Scientist: The target is a DUF4864 domain-containing protein from Rhodobacterales: MIARTTFPAFLLSMTAFASPAQQADPAAIETVIRDQLADFTEDDWVGAFEHASPNIRRIFGSAENFGAMVRNGYPMVWRPSEARFGKLSERTGRALQRVIVFDDAGVPHALEYEMIQVDGAWKINGVRFLQASTGA

The starting nanobody, numbered sequentially along its chain, is: QLQLVETGGGLVKPGGSLRLSCVVSGFKFLAYTMAWVRQAPGKELEWVSDIFPFIGITYYADSVKGRFTISTDNAKNTLYLQMSSLKPEDTAVYYCARKDYTGSGTKYYWGQGTQVTVSS

The predicted pose of the binder on its target:
Amino acid sequence: MIARTTFPAFLLSMTAFASPAQQADPAAIETVIRDQLADFTEDDWVGAFEHASPNIRRIFGSAENFGAMVRNGYPMVWRPSEARFGKLSERTGRALQRVIVFDDAGVPHALEYEMIQVDGAWKINGVRFLQASTGA
Amino acid sequence: QLQLVETGGGLVKPGGSLRLSCVVSGFKFLAYTMAWVRQAPGKELEWVSDIFPFIGITYYADSVKGRFTISTDNAKNTLYLQMSSLKPEDTAVYYCARKDYTGSGTKYYWGQGTQVTVSS
């Protein structure tokens, strides 16, 4: 009864929205994050931006804008003294990597990297601050 | 051309409220920490509040915690400072600022400021 676009919308959905199956690979994920941290140390914003997900690239539009965001919001990853990798967990369609990053004063910052796979490559889709433990 | 334009200042009685606005242009708003900084007559610049609009994290000076709220409307490239429970010591020129961390320090880009006067 309802004339819906049964084939064009479904084909677009399968071609545009079909995501590859994601399998967490700790070594590959760690390599991507460490490569980006090294890029930050060299102020290689173009190299660092290549590790960003398509959504992050769309939000910031250029490596220069991305670099500004990193310097202003995440200075501990711009100039880390050390990074330690913690728990890696899987959620639907993504991996969550905990990283403790020590800033240039040696202060630890607990971060969670959201990782996704795009055409077989791991990309960084977001980084959020983890609170100090307040659990029971 | 980078611009930051503050509005909303004025004369208000103690205990009153004001909302300051800062419209920005000429840069990617989400890429920078935005700040309010004030200067009372005869005093040094005093940091008031920061916001990192990309994730919405906010920070406040102890002198304003619980009374002032920083926020943004990212679609309008606008930074706000909601001030309540105003005191005479809040009298100052309030500046909207963009922070830009460089390799050797922090550079600030300032607006012209808006005067807030808290007086009976």

Colleague: Every structure and binding effect here comes from computation, not from an experiment.

Scientist: The first round is A31L, in CDR1. The alanine rests against target F60 and shares a backbone hydrogen bond with M69. Explain what the swap does to binding.

Colleague: It sharply impairs predicted binding, so the starting design remains the reference. No reliable bound arrangement emerges. With the backbones so close, leucine probably lacks room.

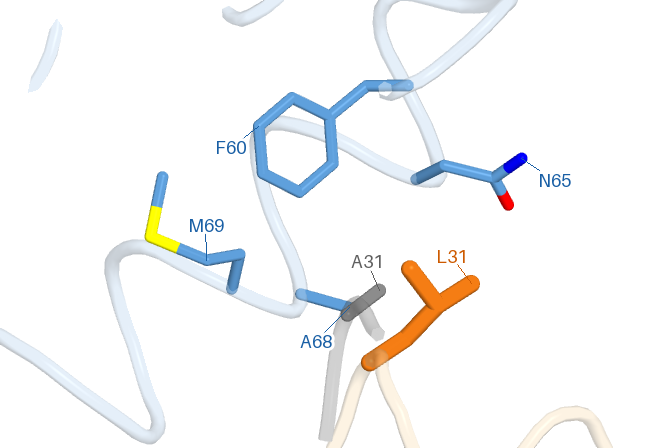
Binder A31L beside target F60, N65, A68 and M69, with the old side chain gray, the new one orange and target residues blue. The close-ups each come from a single predicted structure, whose polar contacts are dashed; some don't hold up in repeat predictions, and the text doesn't count them.

Scientist: In CDR3, D100 only grazes target N72. Frankly, is D100W bad news for binding?

Colleague: Yes, predicted binding suffers badly, and the binder's placement becomes uncertain. So faint a contact explains little, though tryptophan's bulk may distort the loop.

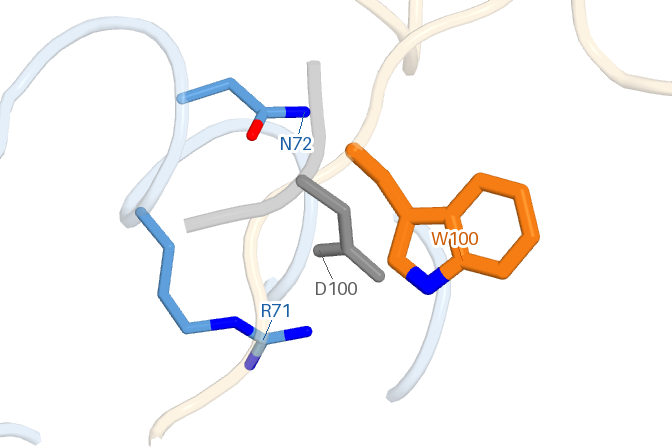
Binder D100W beside target R71 and N72.

Scientist: Next come K28N and Y101K together. Binder K28 hydrogen-bonds to the backbone of target I59 and touches F60 and N65. Binder Y101 lies against target R71 and W78, its backbone bonding to N72. Say whether the pair raises binding.

Colleague: It does in the prediction, and this becomes the reference. Binder N28 touches only target N65. Binder K101 makes backbone hydrogen bonds to target R71 and N72 and nestles against both, plus P75 and W78. Flexible lysine may let the loop settle closer, but neither swap can take the credit alone.

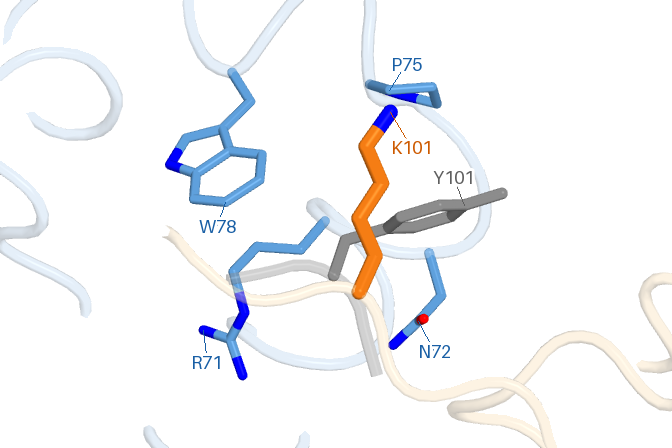
Binder Y101K among target R71, N72, P75 and W78.

Scientist: In CDR2, F52 covers target M69, G73 and Y74. What does F52P do to binding?

Colleague: It greatly weakens modelled binding, leaving no trustworthy complex. Proline removes the aromatic surface and constrains the backbone, and either could be responsible.

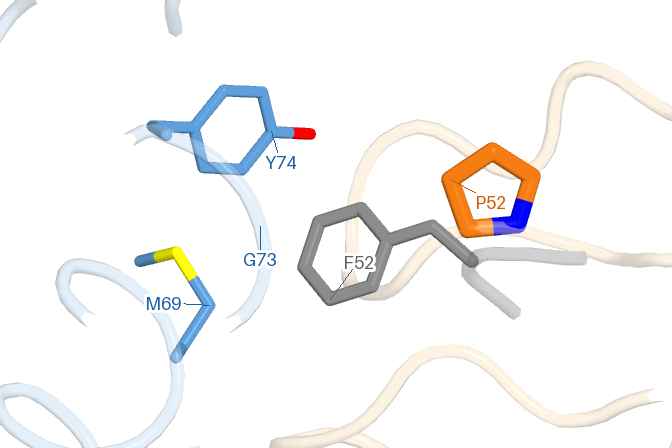
Binder F52P beside target M69, G73 and Y74.

Scientist: Binder F54 sits among target I56, I59, F60 and M69. Is F54L bad news?

Colleague: Yes, computed binding falls steeply, with no dependable placement. Leucine is still hydrophobic, so this nonpolar patch seems to need the ring's reach or flat shape.

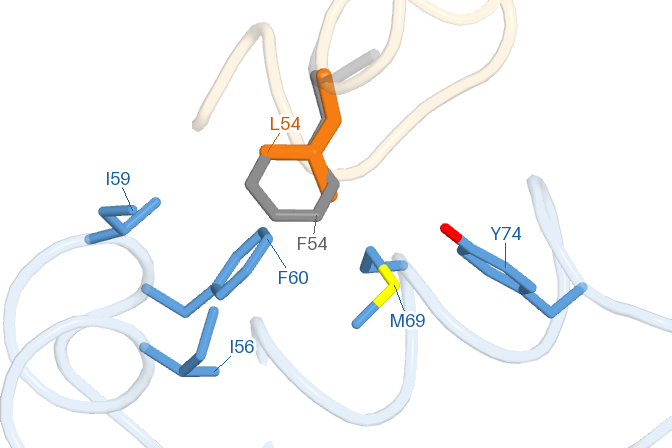
Binder F54L among target I56, I59, F60, M69 and Y74.

Scientist: Binder A31 now touches target F60 and M69, keeping its backbone bond to the latter. Say whether A31V raises binding.

Colleague: It doesn't; predicted binding is about flat, and the reference stays. Valine touches target F60, N65, A68 and M69, but the backbone bond disappears, as does binder N28's contact with target N65. Gains and losses may cancel in a space that admits valine but apparently not leucine.

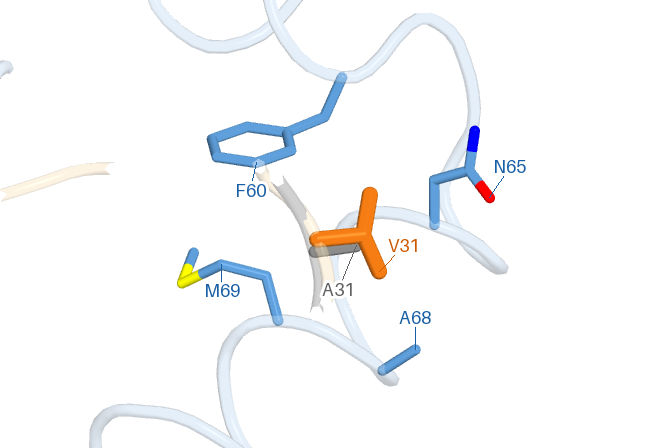
Binder A31V beside target F60, N65, A68 and M69.

Scientist: This round pairs A31L with Y32H. The alanine meets target F60 and M69, and the tyrosine leans on target A68. Explain their effect.

Colleague: They severely impair predicted binding, and no convincing complex forms. A31L did the same alone in the starting design, so it may suffice here. Histidine's own effect is unknown.

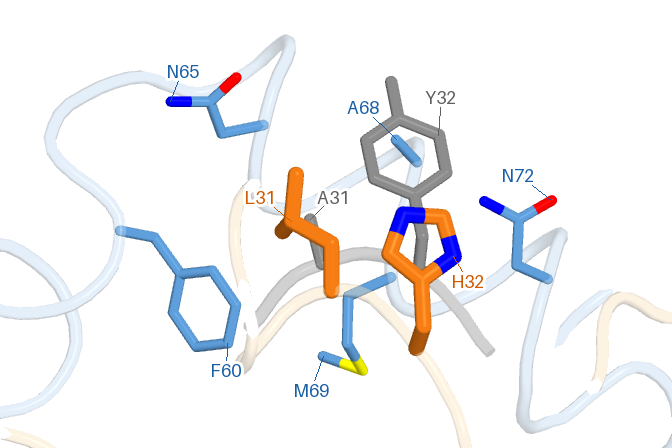
Binder A31L and Y32H beside target F60, N65, A68, M69 and N72.

Scientist: Binder L30 brushes target I59, F60 and M69, while binder K99 hardly reaches target N72. Are L30V and K99H together bad news?

Colleague: Yes, modelled binding suffers heavily. The valine rests on target F60, and the histidine still only skims N72. These contacts don't explain the drop or single out either swap.

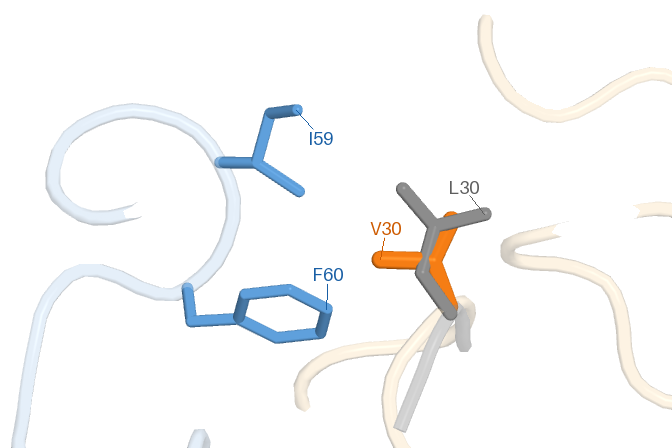
Binder L30V beside target I59 and F60.

Scientist: Now F54L comes with T58S. The phenylalanine contacts target I56, I59, F60 and M69; the threonine has no lasting target contact. Does this raise binding?

Colleague: It doesn't; it lowers predicted binding drastically, leaving the placement unresolved. That matches F54L alone, so the missing ring is the likely cause.

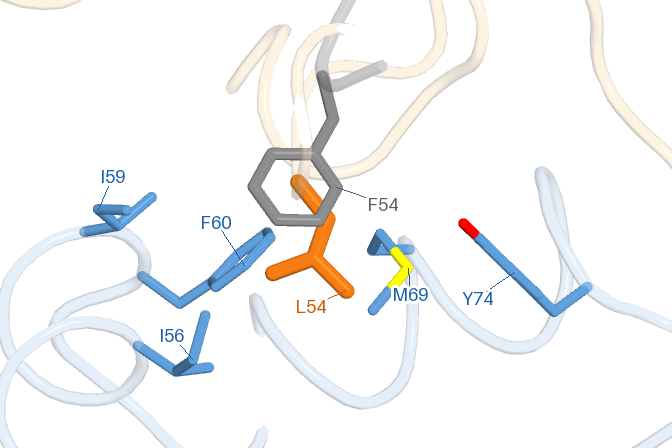
Binder F54L among target I56, I59, F60, M69 and Y74.

Scientist: Take A31V with Y59N. The alanine sits against target F60 and M69, and the tyrosine hydrogen-bonds to target S133. What happens to binding?

Colleague: It is predicted to be much weaker, without a reliable complex. A31V alone was neutral, which points to Y59N or the combination. Asparagine may be too short to reach target S133.

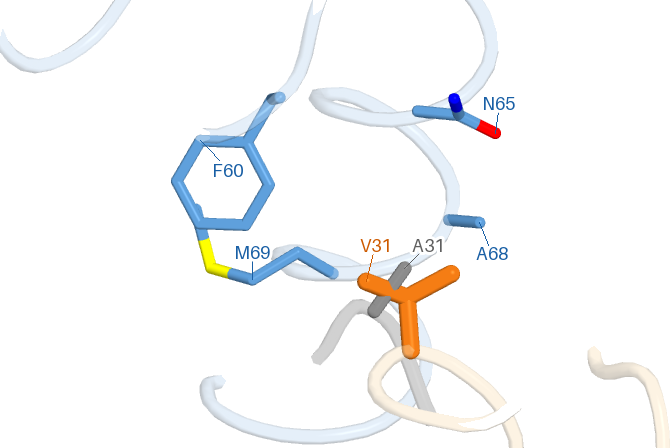
Binder A31V beside target F60, N65, A68 and M69.

Scientist: Binder K101 touches target R71, N72, P75 and W78, bonding through its backbone to the first two. Is K101L bad news?

Colleague: Yes, computed binding suffers. Leucine keeps only the packing against target R71 and the backbone bond to N72. A shorter, branched side chain probably follows this surface less well than lysine.

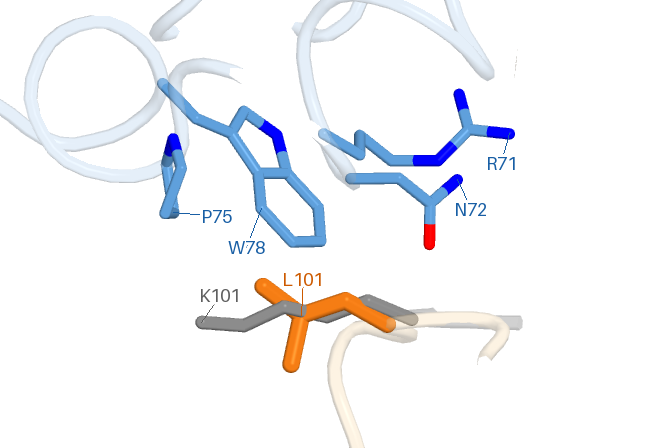
Binder K101L among target R71, N72, P75 and W78.

Scientist: Binder I57 presses on target F129, while binder T58 has no steady partner there. Say whether I57V with T58M raises binding.

Colleague: It doesn't; it lowers predicted binding. Valine still meets target F129, and methionine gains no stable contact. Valine may bury less of that ring, but the contacts leave the cause open.

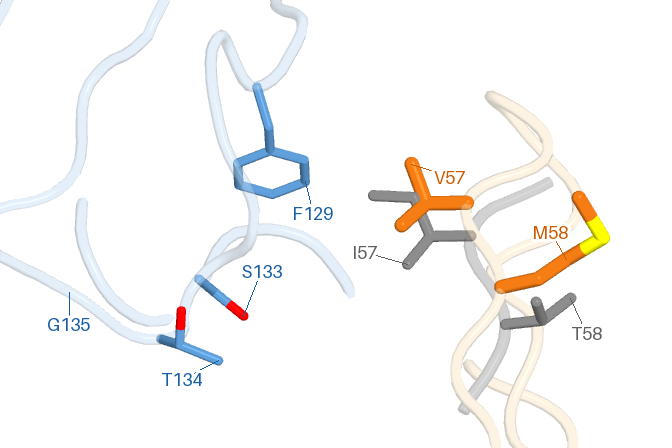
Binder I57V and T58M beside target F129, S133, T134 and G135.

Scientist: In CDR3, G103 just skims target W78. Explain what G103P does to binding.

Colleague: It enhances predicted binding and joins the reference. Proline settles against target W78, although binder N28 loses touch with target N65. Proline rings pack well on aromatic faces, and a stiffer loop may also help.

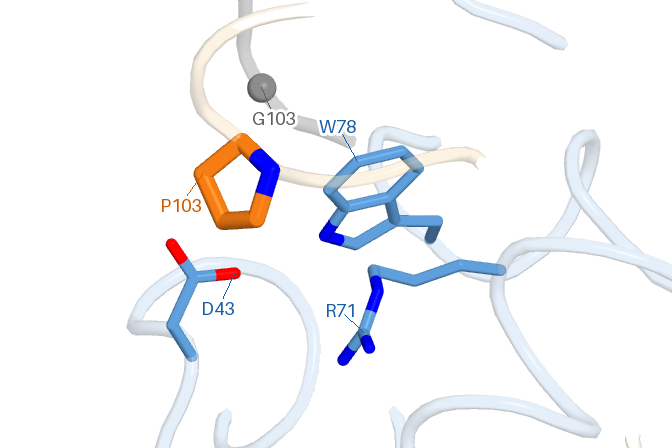
Binder G103P beside target D43, R71 and W78.

Scientist: In CDR2, P53 makes no persistent target contact. Honestly, is P53V bad news?

Colleague: No, it's neutral news: modelled binding hardly moves, and the reference keeps proline. Valine finds no steady contact either, so the loop apparently accommodates both.

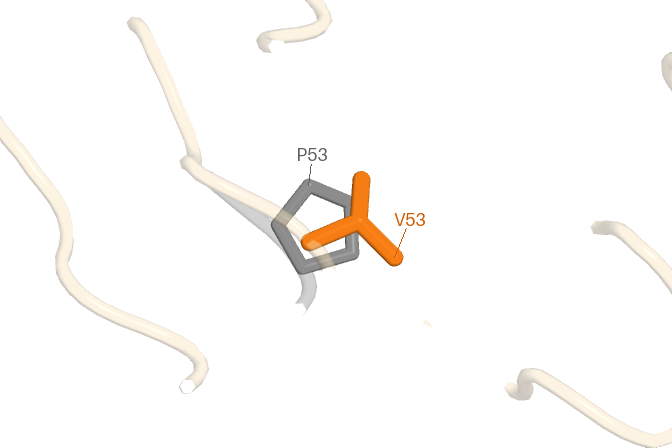
Binder P53V, with no target residue near enough to draw.

Scientist: Binder I55 lies against target Y74 and F129. Say whether I55Y raises binding.

Colleague: It does, by prediction, giving a new reference. Tyrosine keeps both contacts, adds target G73 and hydrogen-bonds to its backbone. A ring with a polar tip plausibly suits aromatic neighbors beside an accessible backbone. Elsewhere, binder A31 gains target A68, and binder D100 bonds to target N72. Target M69, however, loses its backbone bond with binder A31 and its packing with binder F54.

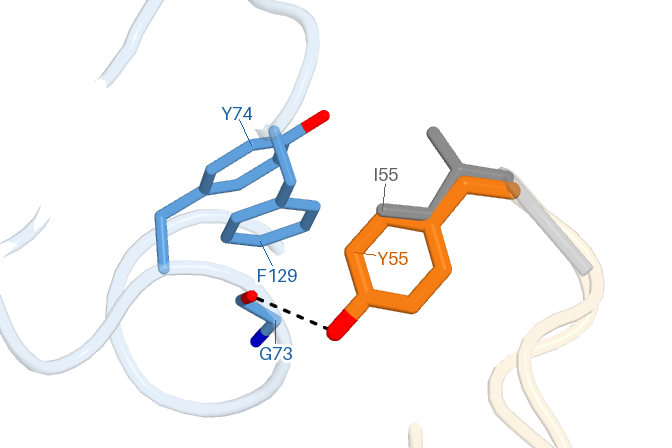
Binder I55Y beside target G73, Y74 and F129.

Scientist: Binder N28 now hydrogen-bonds to target I59's backbone. Binder K101 touches target R71 and bonds through its backbone to R71 and N72. What do N28I and K101Y do together?

Colleague: They strongly impair predicted binding, and no credible arrangement emerges. Isoleucine cannot make a side-chain hydrogen bond, and tyrosine, though accommodated at the start, may fit the altered loop poorly. Their effects can't be separated.

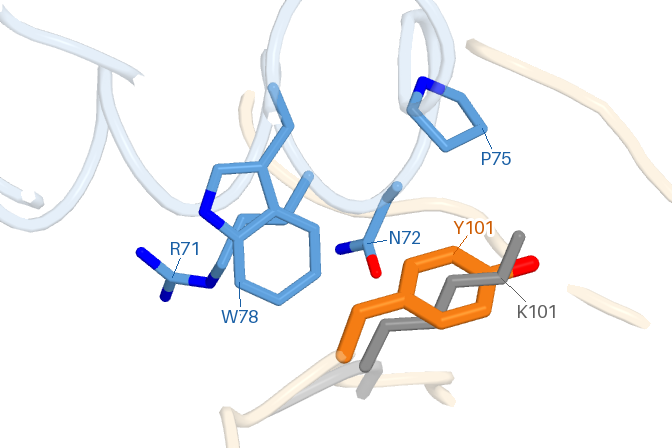
Binder K101Y among target R71, N72, P75 and W78.

Scientist: Binder Y55 touches target G73, Y74 and F129 and bonds to G73's backbone. Is Y55E bad news?

Colleague: Yes, expected binding suffers greatly. Glutamate touches and hydrogen-bonds to target Y74 but gives up G73 and F129. Binder F52 trades target N72 for Y74, binder D100 loses its bond to target N72, and binder A31 regains its backbone bond with target M69. Isoleucine and tyrosine both covered target F129, so a charged group probably suits this patch poorly.

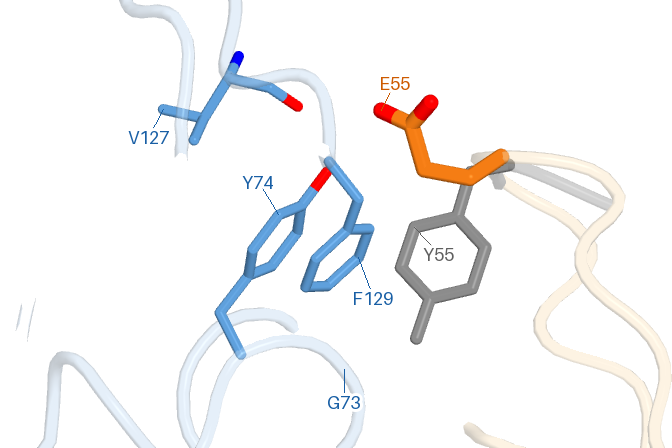
Binder Y55E beside target G73, Y74, V127 and F129.

Scientist: Which design comes out best overall?

Colleague: The one carrying K28N, I55Y, Y101K and G103P. It is predicted to bind far better than the start, with a confidently modelled interface: QLQLVETGGGLVKPGGSLRLSCVVSGFNFLAYTMAWVRQAPGKELEWVSDIFPFYGITYYADSVKGRFTISTDNAKNTLYLQMSSLKPEDTAVYYCARKDKTPSGTKYYWGQGTQVTVSS

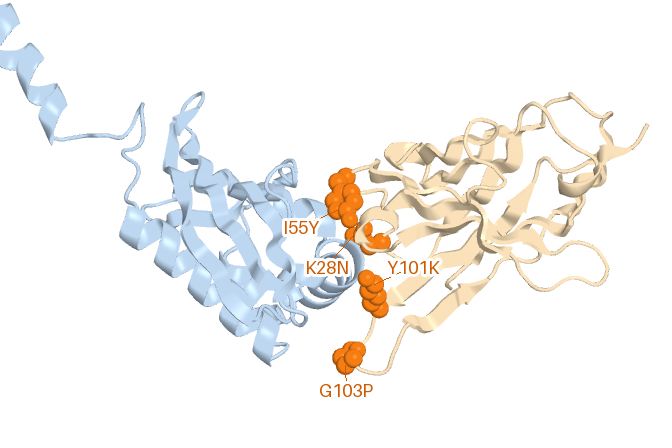
The whole final complex, with the target pale blue, the binder pale orange and side chains that differ from the start as orange spheres.

Scientist: So what does this target want from a binder?

Colleague: The predictions favor an aromatic CDR2. Binder F52 covers target M69, N72 and G73, and binder F54 covers target I59 and F60. Binder Y55 spans target Y74 and F129 while bonding to G73's backbone, with binder I57 also resting on target F129.

In CDR1, they favor a small residue at 31, alanine or valine, against target F60, A68 and M69, flanked by binder L30 and Y32. Binder N28 offers a hydrogen bond to target I59, though its benefit is never isolated.

In CDR3, they favor D100 bonding to target N72, a flexible lysine at 101 with its backbone bonded to target R71 and N72, and proline at 103 against target W78.

On the binder, they argue against leucine at 31, 54 or 101, proline at 52, glutamate at 55 and tryptophan at 100. The pairs L30V with K99H, A31V with Y59N, I57V with T58M, and N28I with K101Y are also disfavored, with individual blame less certain.